Designing a minibinder against very short patch repair endonuclease

The target was very short patch repair endonuclease: MDIFTTAQRSKIMSKIRAKDTKSEVLLAKALWKRGHRYRKHSKSIFGTPDLSFKKYKIAIFVDSEFFHGKHWDIIEKRPKNNAEFWQKKIERNMQRDNEVNVFLIQSGWTVLRFWSNDIKKNLFTTVRTIEKHIEEIHNRIYFK

The starting minibinder had this sequence: MSEEELEELEERYRRLYKLIVKLYKVIKRNRGRAKLVVSGGKEVSAEEYLEMLREELRYLKRRIEALRRRR

Here is the predicted structure of the unmutated complex.
Amino acid sequence: MDIFTTAQRSKIMSKIRAKDTKSEVLLAKALWKRGHRYRKHSKSIFGTPDLSFKKYKIAIFVDSEFFHGKHWDIIEKRPKNNAEFWQKKIERNMQRDNEVNVFLIQSGWTVLRFWSNDIKKNLFTTVRTIEKHIEEIHNRIYFK
Amino acid sequence: MSEEELEELEERYRRLYKLIVKLYKVIKRNRGRAKLVVSGGKEVSAEEYLEMLREELRYLKRRIEALRRRR
């Protein structure tokens, strides 16, 4: 049983989303400053990637560790206060993530998924990973 | 343990199975172009991702079998 009221759950969810939004903004600003021109939240791309590069068919998702099951194999570390509710939500998100991943891969996209907290802690590494894939695809297009 | 829980797990199994078949076909078609970066920026080959999905499918099968034995 959930010991949080509906209002308390809504407030917890809002705080988590605010933290994830900050990571997305941080990544987006860093990429823009380095000259990369992406689209945000494009609804024309299945799964609505947080950032996308249509020229290179790169889709980027910023995932919350809480909602996307970073520690799925360590389920006992999750909050116990409404375990059934949170477990079902995490499992639905993971299934949807898998469906999005496969659809985009099938359509020729490179799919990059980064944990929100990893972006905050390792921004430069995240940016370089994205740039590495941009460079690899660019070379395939223009140098065979 | 309800019939609804069992039906839900069986539907998830069928959906995941179909997804695995789709990914397998993509891997065969793309000859190493199928790339995925998952779970915090770790590069995972499409073949590694397929095995991760197969492990999840085996997990769902075990859960389904356990629920069926309780009938």

All structures and binding outcomes here were predicted by computation, and none was measured.

The first candidate was E43D/Y49E. On the binder's second strand, E43 had reached target K132 and H133, while Y49, on its second helix, had hydrogen-bonded to target N98 and N101. The pair ranked lower than the start, which remained the current lead. D43 kept the K132 salt bridge but lost the H133 bond, and E49 only grazed N98. Losing the tyrosine's ring and hydrogen bonds probably mattered, though neither substitution was tested alone.

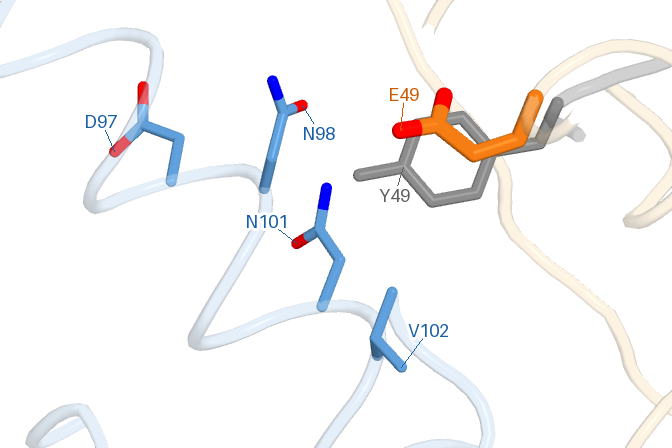
Y49E near target N98 and N101, with the old side chain gray, the new one orange and target residues blue. Throughout, dashed lines are the polar contacts of just the one model drawn; the text follows the consensus of the predictions, so the two can differ.

Next came L16T/L23S/V37L. On the binder's first helix, L16 had brushed target Q95 and L23 had rested on target V102. On its first strand, V37 had paired backbones with target V111 and R113. Computed binding went down sharply, and the candidate was dropped. It could not be placed reliably on the target, so the cause was uncertain, although making two leucines polar may have loosened the binder's fold.

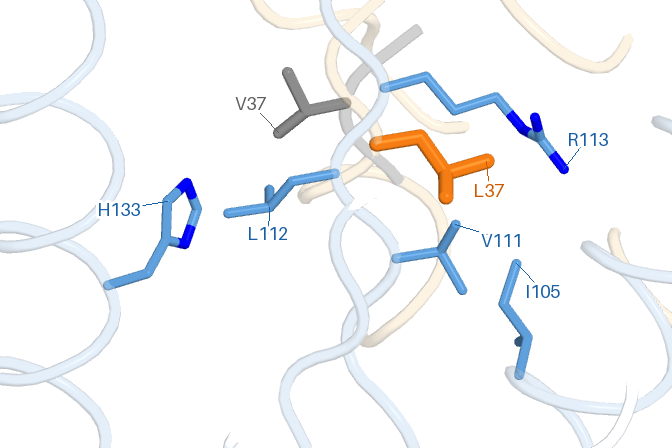
V37L with target V111, L112, R113 and H133.

A34W/G41L enlarged two small binder residues, loop A34 near target I105 and strand G41 near target F114. The change was predicted to be neutral and was not kept. L41 reached target T125, but W34 only skimmed target W109, and binder K35 lost its salt bridge to target E136. Gains and losses may have cancelled.

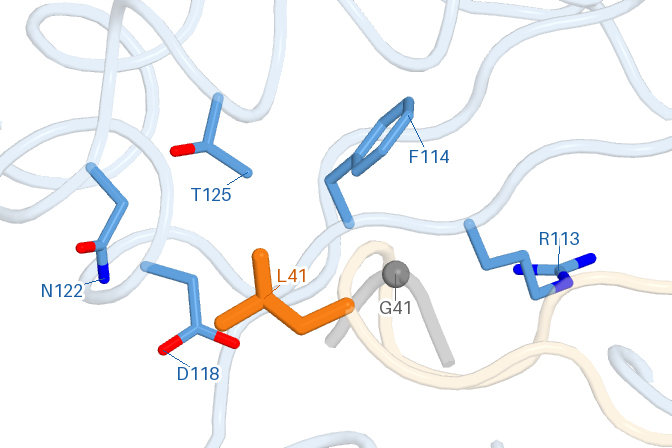
G41L near target F114 and T125.

In L19Q/Y49S, the binder exchanged a first-helix leucine lying across target N98, E99 and V102, along with the tyrosine bonded to target N98 and N101. This candidate was predicted to bind far worse and was discarded. No dependable arrangement of the complex emerged. Both old side chains had covered the same target helix, so the polar replacements plausibly removed much of the packing there.

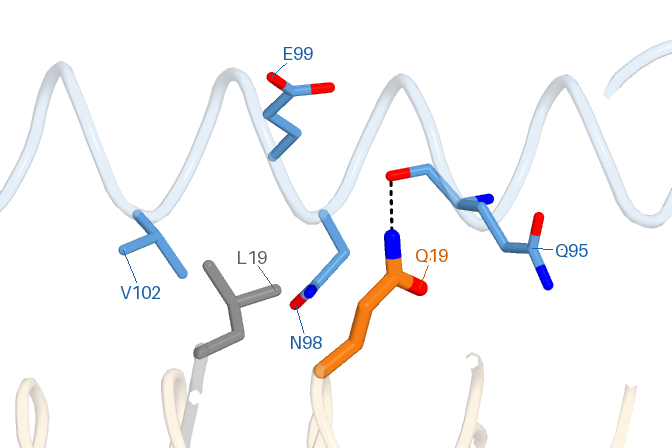
L19Q with target N98, E99 and V102.

R15Q/G41Y altered the first-helix arginine that formed a salt bridge with target E99, and the glycine beside target F114. It ranked about level with the current lead, which stayed. Y41 spread over target F114, T125, T126 and T129 and hydrogen-bonded to T126. That new patch may have been offset by the loss of the E99 bridge and of binder E43's links to target K132 and H133.

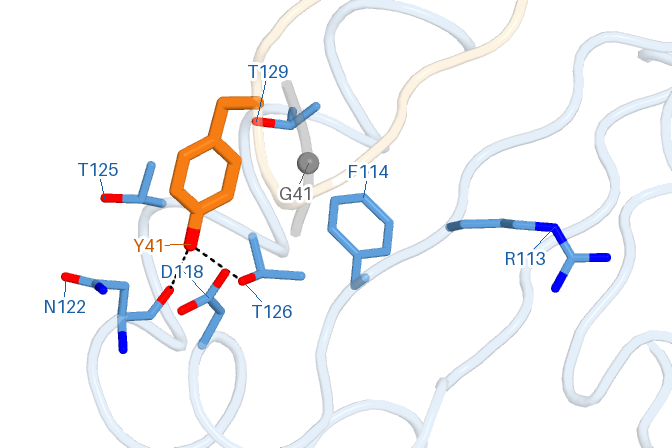
G41Y among target F114, T125, T126 and T129.

G40E/Y49S combined a substitution at the loop glycine near target W115 and D118 with serine in place of the tyrosine at target N98 and N101. It was expected to reduce affinity greatly and was set aside. E40 made a backbone hydrogen bond to D118 and S49 still bonded to N98, but the binder shifted, separating its L19 from target V102 and its R15 from target E99. A hydroxyl alone apparently could not stand in for tyrosine, though the glycine may also have mattered.

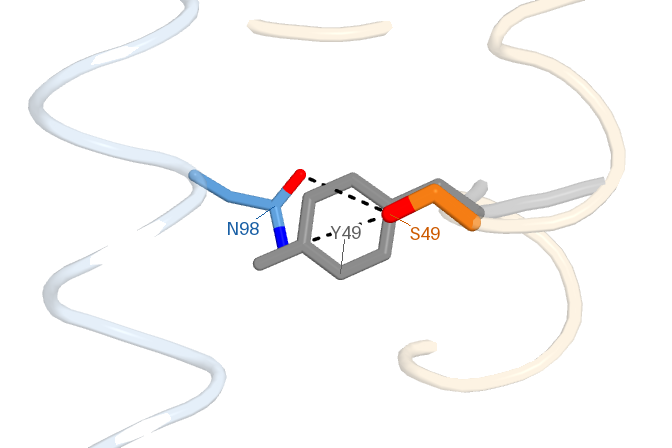
Y49S beside target N98, with the old binder overlaid on the new pose.

R15H/G41E/R63Y replaced the glycine near target F114 and an arginine on each binder helix, R15 paired with target E99 and R63 with target E91. Computed binding went down, leaving the start as the current lead. H15 made only faint contact, and neither E41 nor Y63 engaged steadily. Removing positive charge while adding negative charge probably suited this acidic stretch of target helix poorly.

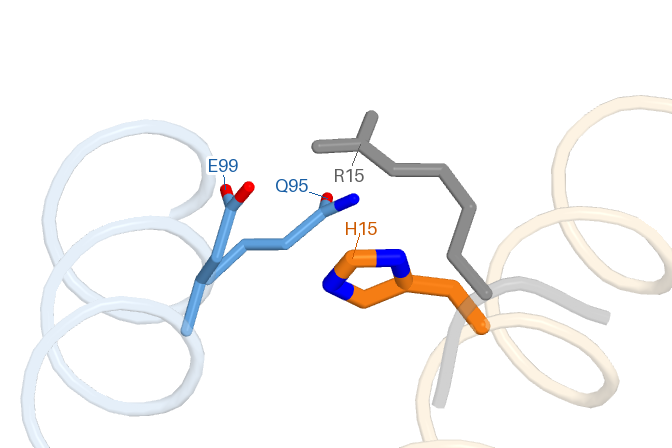
R15H near target Q95 and E99.

Then came R12M/M52Q. On the binder's first helix, R12 had lain against target E91 and formed a salt bridge with it, while second-helix M52 had no stable target contact. The pair was predicted to be beneficial and became the current lead. M12 settled against target E91 and R92, and Q52 remained unengaged. Binder E8 switched its salt bridge from target K88 to R92, while binder E56 and Y59 gained target M94 and Q87, respectively. Methionine may suit the hydrocarbon stems of the charged residues beside it, but an indirect effect of Q52 could not be excluded.

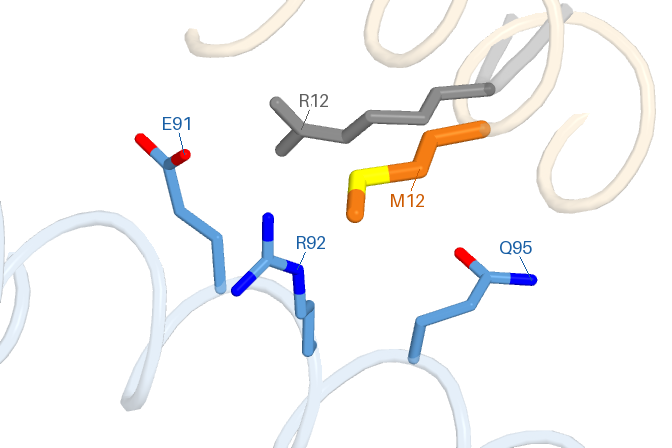
R12M beside target E91, R92 and Q95.

On that background, V37I/S39Y changed the valine whose backbone paired with target V111 and R113, and the loop serine hydrogen-bonded to target W115. Predicted binding was essentially unchanged, and neither substitution was retained. I37 faced target N101 and I105, Y39 leaned on R113, and binder V38 took over the backbone bond to V111. The strand seemed to have slipped into another, comparably favorable register.

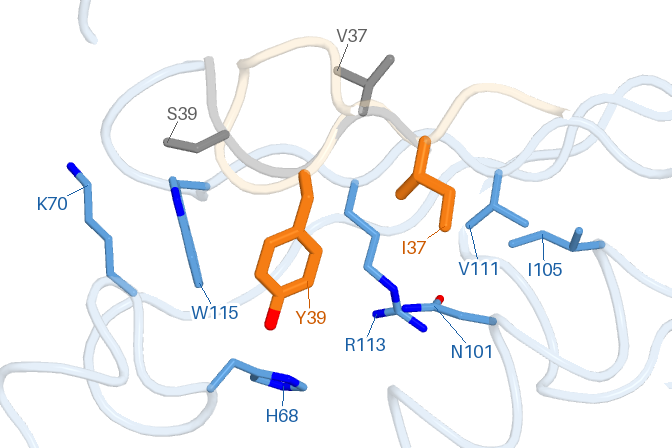
V37I/S39Y with target N101, I105, V111, R113 and W115.

S39N/Y49M/Y59R involved the serine at target W115, the tyrosine at target N98 and N101, and second-helix Y59, which had contacted target W72, E76, Q87 and E91. It ranked lower and was not adopted. N39 added hydrogen bonds along the target backbone from R113 to W115. However, M49 traded the tyrosine's bonds for contact with target I105, and R59 found no steady partner. Losing both tyrosines probably outweighed the loop's gains.

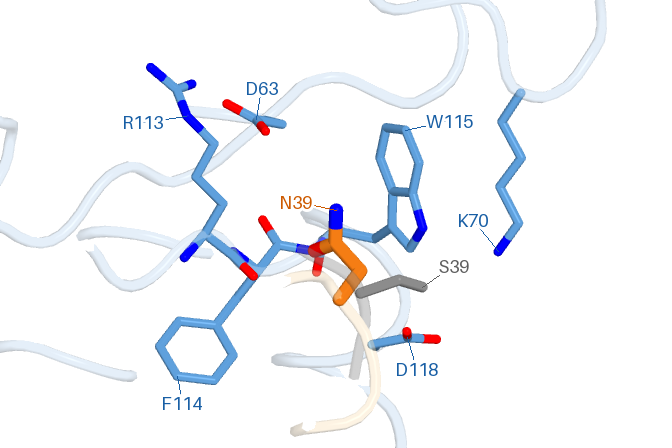
S39N alongside target R113, F114 and W115.

In K35N/E55D, the first-strand lysine had lightly touched target T110, V111, H133 and E136, and the second-helix glutamate had rested against target W72. This candidate was expected to leave affinity about the same, so the current lead stood. N35 gained a backbone bond to V111 and contact with H133, while the shorter D55 drew back from W72, perhaps an even exchange.

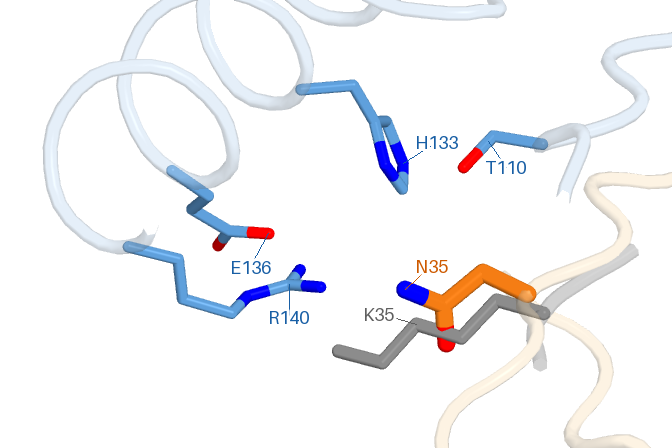
K35N near target T110, H133 and E136.

Y49W/Y59F exchanged two binder tyrosines for other aromatics. Y49 had hydrogen-bonded to target N98 and N101, and Y59 to target Q87 and E91. The combination was predicted to be strongly deleterious and was rejected. W49 covered target N98, N101, V102 and I105, and F59 still met target W72 and E76, but those hydrogen bonds were gone. This suggested that ring contact alone was insufficient at one or both sites, though tryptophan's bulk may have contributed.

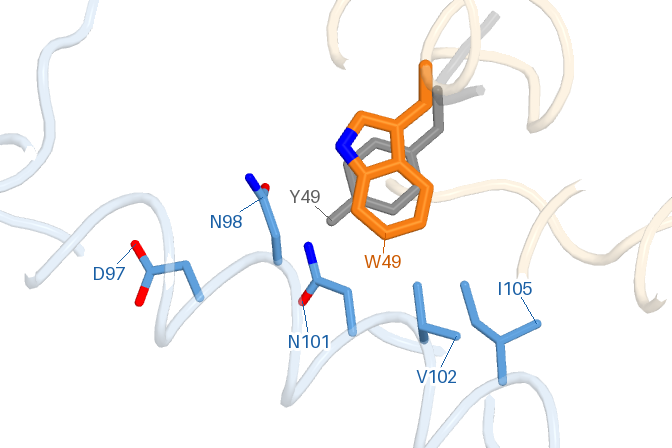
Y49W with target N98, N101, V102 and I105.

L16A/S39P replaced the first-helix leucine that brushed target Q95 and N98, and the loop serine bonded to target W115. It was predicted to be neutral and was not carried forward. A16 stayed at the edge of Q95, while P39 lost the hydrogen bond but lay against target R113 and W115. The proline ring's contacts may have made up for the missing hydroxyl.

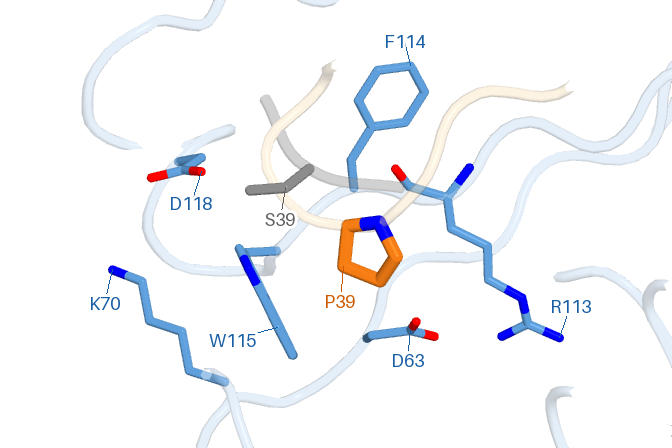
S39P with target R113, F114 and W115.

E5D/L53H changed a first-helix glutamate close to the like-charged target E84 and a second-helix leucine seated on target N98. It ranked far lower than the current lead and went no further. Neither new residue held a target contact, and binder L19 and L36 lost target V102 and N101, respectively. A polar ring at position 53 may have disturbed how the binder's helices sat on the target.

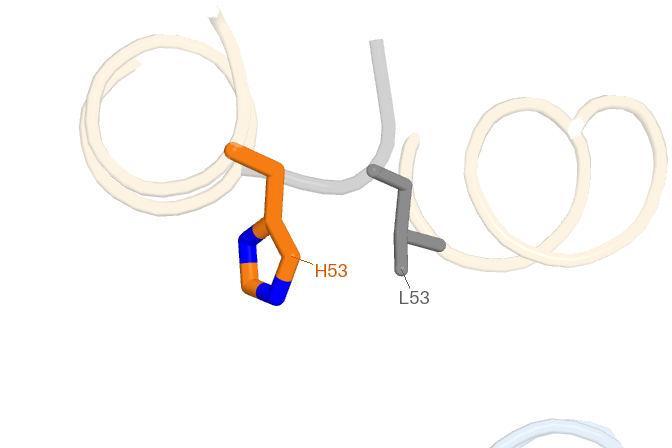
L53H, with the old binder overlaid on the new pose and no target residue near enough to draw.

K22E/L53Y/R70A altered a first-helix lysine that skimmed target V102 and Q106, the same leucine on target N98, and a second-helix arginine without a lasting target partner. It was predicted to bind much worse and was discarded. The complex could not be modelled reliably, so no contacts explained the result. As with histidine, a ring may have fitted poorly in the space L53 had filled.

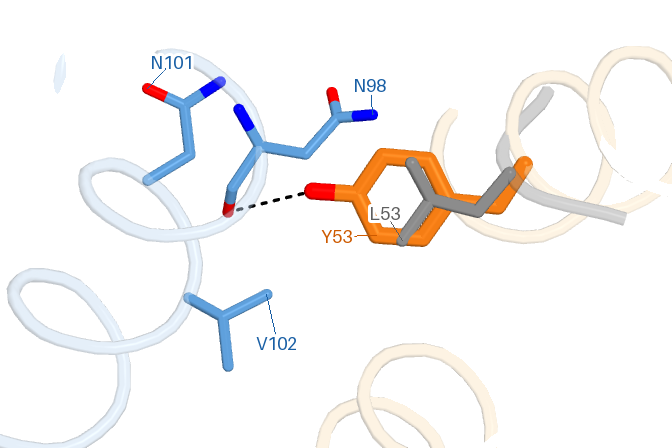
L53Y near target N98, N101 and V102.

V38L/S39P/A46F changed a first-strand valine grazing target R113 and F114, the serine bonded to target W115, and a second-helix alanine with no regular target contact. This candidate was expected to enhance affinity and became the current lead. F46 reached target I105, P39 nestled against target D63, R113, F114 and W115, and L38 made only light contact. Binder K35 also gained backbone hydrogen bonds to target T110 and V111. Since S39P had been neutral alongside L16A, the gain may have needed the new hydrophobic contact at I105 or a better-seated strand, but no single substitution could be credited.

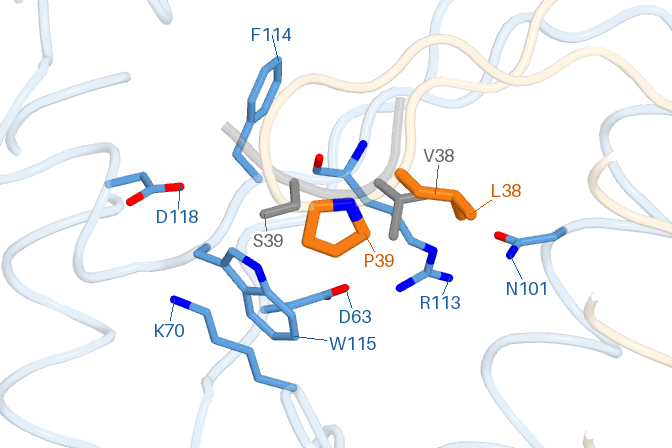
V38L/S39P with target D63, N101, R113, F114 and W115.

From there, V26N/V37Y/P39E replaced a first-helix valine against target Q106, the strand valine paired with target V111 and R113, and the proline lying on target D63 and R113 through W115. Computed binding went down, and the current lead was kept. N26 still met Q106, and Y37 preserved the backbone pairing while covering target T110, L112 and H133, but E39 hardly engaged. The likeliest costs were the lost proline contacts and binder K35's broken links to target T110 and E136.

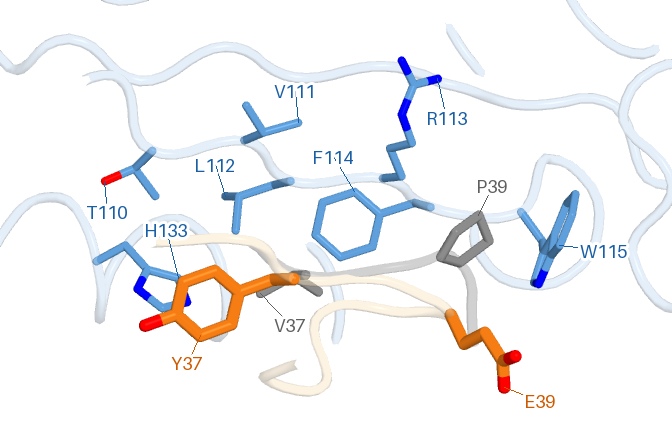
V37Y/P39E with target T110, L112, R113, W115 and H133.

L23M/I27V/L36I exchanged three hydrophobic binder residues. On the first helix, L23 had only brushed target V102 and I27 had no firm target contact, while strand L36 had rested on target I105 and V111. It ranked about the same and was not retained. M23 reached I105 and I36 met target N101 and V111, while binder A34 and K35 lost target G108 and T110, respectively. These similar side chains seemed simply to redistribute the packing.

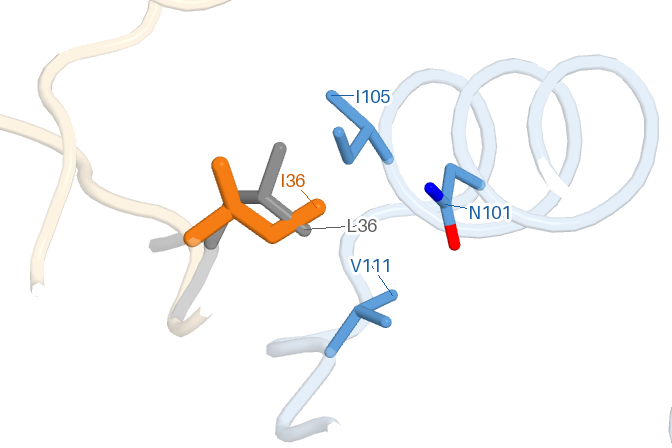
L36I near target N101, I105 and V111.

The best design overall carried R12M/V38L/S39P/A46F/M52Q. It ranked far higher than the start, and its interface was predicted with confidence. Its sequence was: MSEEELEELEEMYRRLYKLIVKLYKVIKRNRGRAKLVLPGGKEVSFEEYLEQLREELRYLKRRIEALRRRR

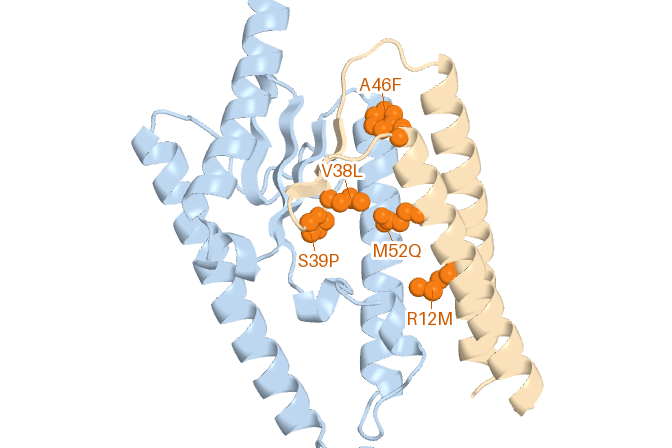
The whole final complex, with the target pale blue, the binder pale orange and the side chains that differ from the start as orange spheres.

Taken together, the predictions favored a binder that laid two helices across the target helix bearing E91 to I105 and paired a strand with the target's own. At the center, they favored leucines at binder positions 19 and 53, around target N98. They also favored tyrosines, offering both a ring and hydrogen bonds, at 49 for target N98 and N101 and at 59 for target Q87 and E91. Binder arginines at 15 and 63 matched target E99 and E91, and the improved designs placed methionine at 12 and then phenylalanine at 46. Along the strand, binder positions 35 and 37 worked largely through backbone bonds to target T110, V111 and R113, with a compact proline at 39 beside target W115.

The predictions disfavored candidates that replaced Y49 or Y59, put a ring at 53, made the first helix's leucines polar, removed R15 and R63 together, or swapped P39 for glutamate. Because substitutions always came in groups, each preference remained an inference, best supported at binder positions 49 and 53.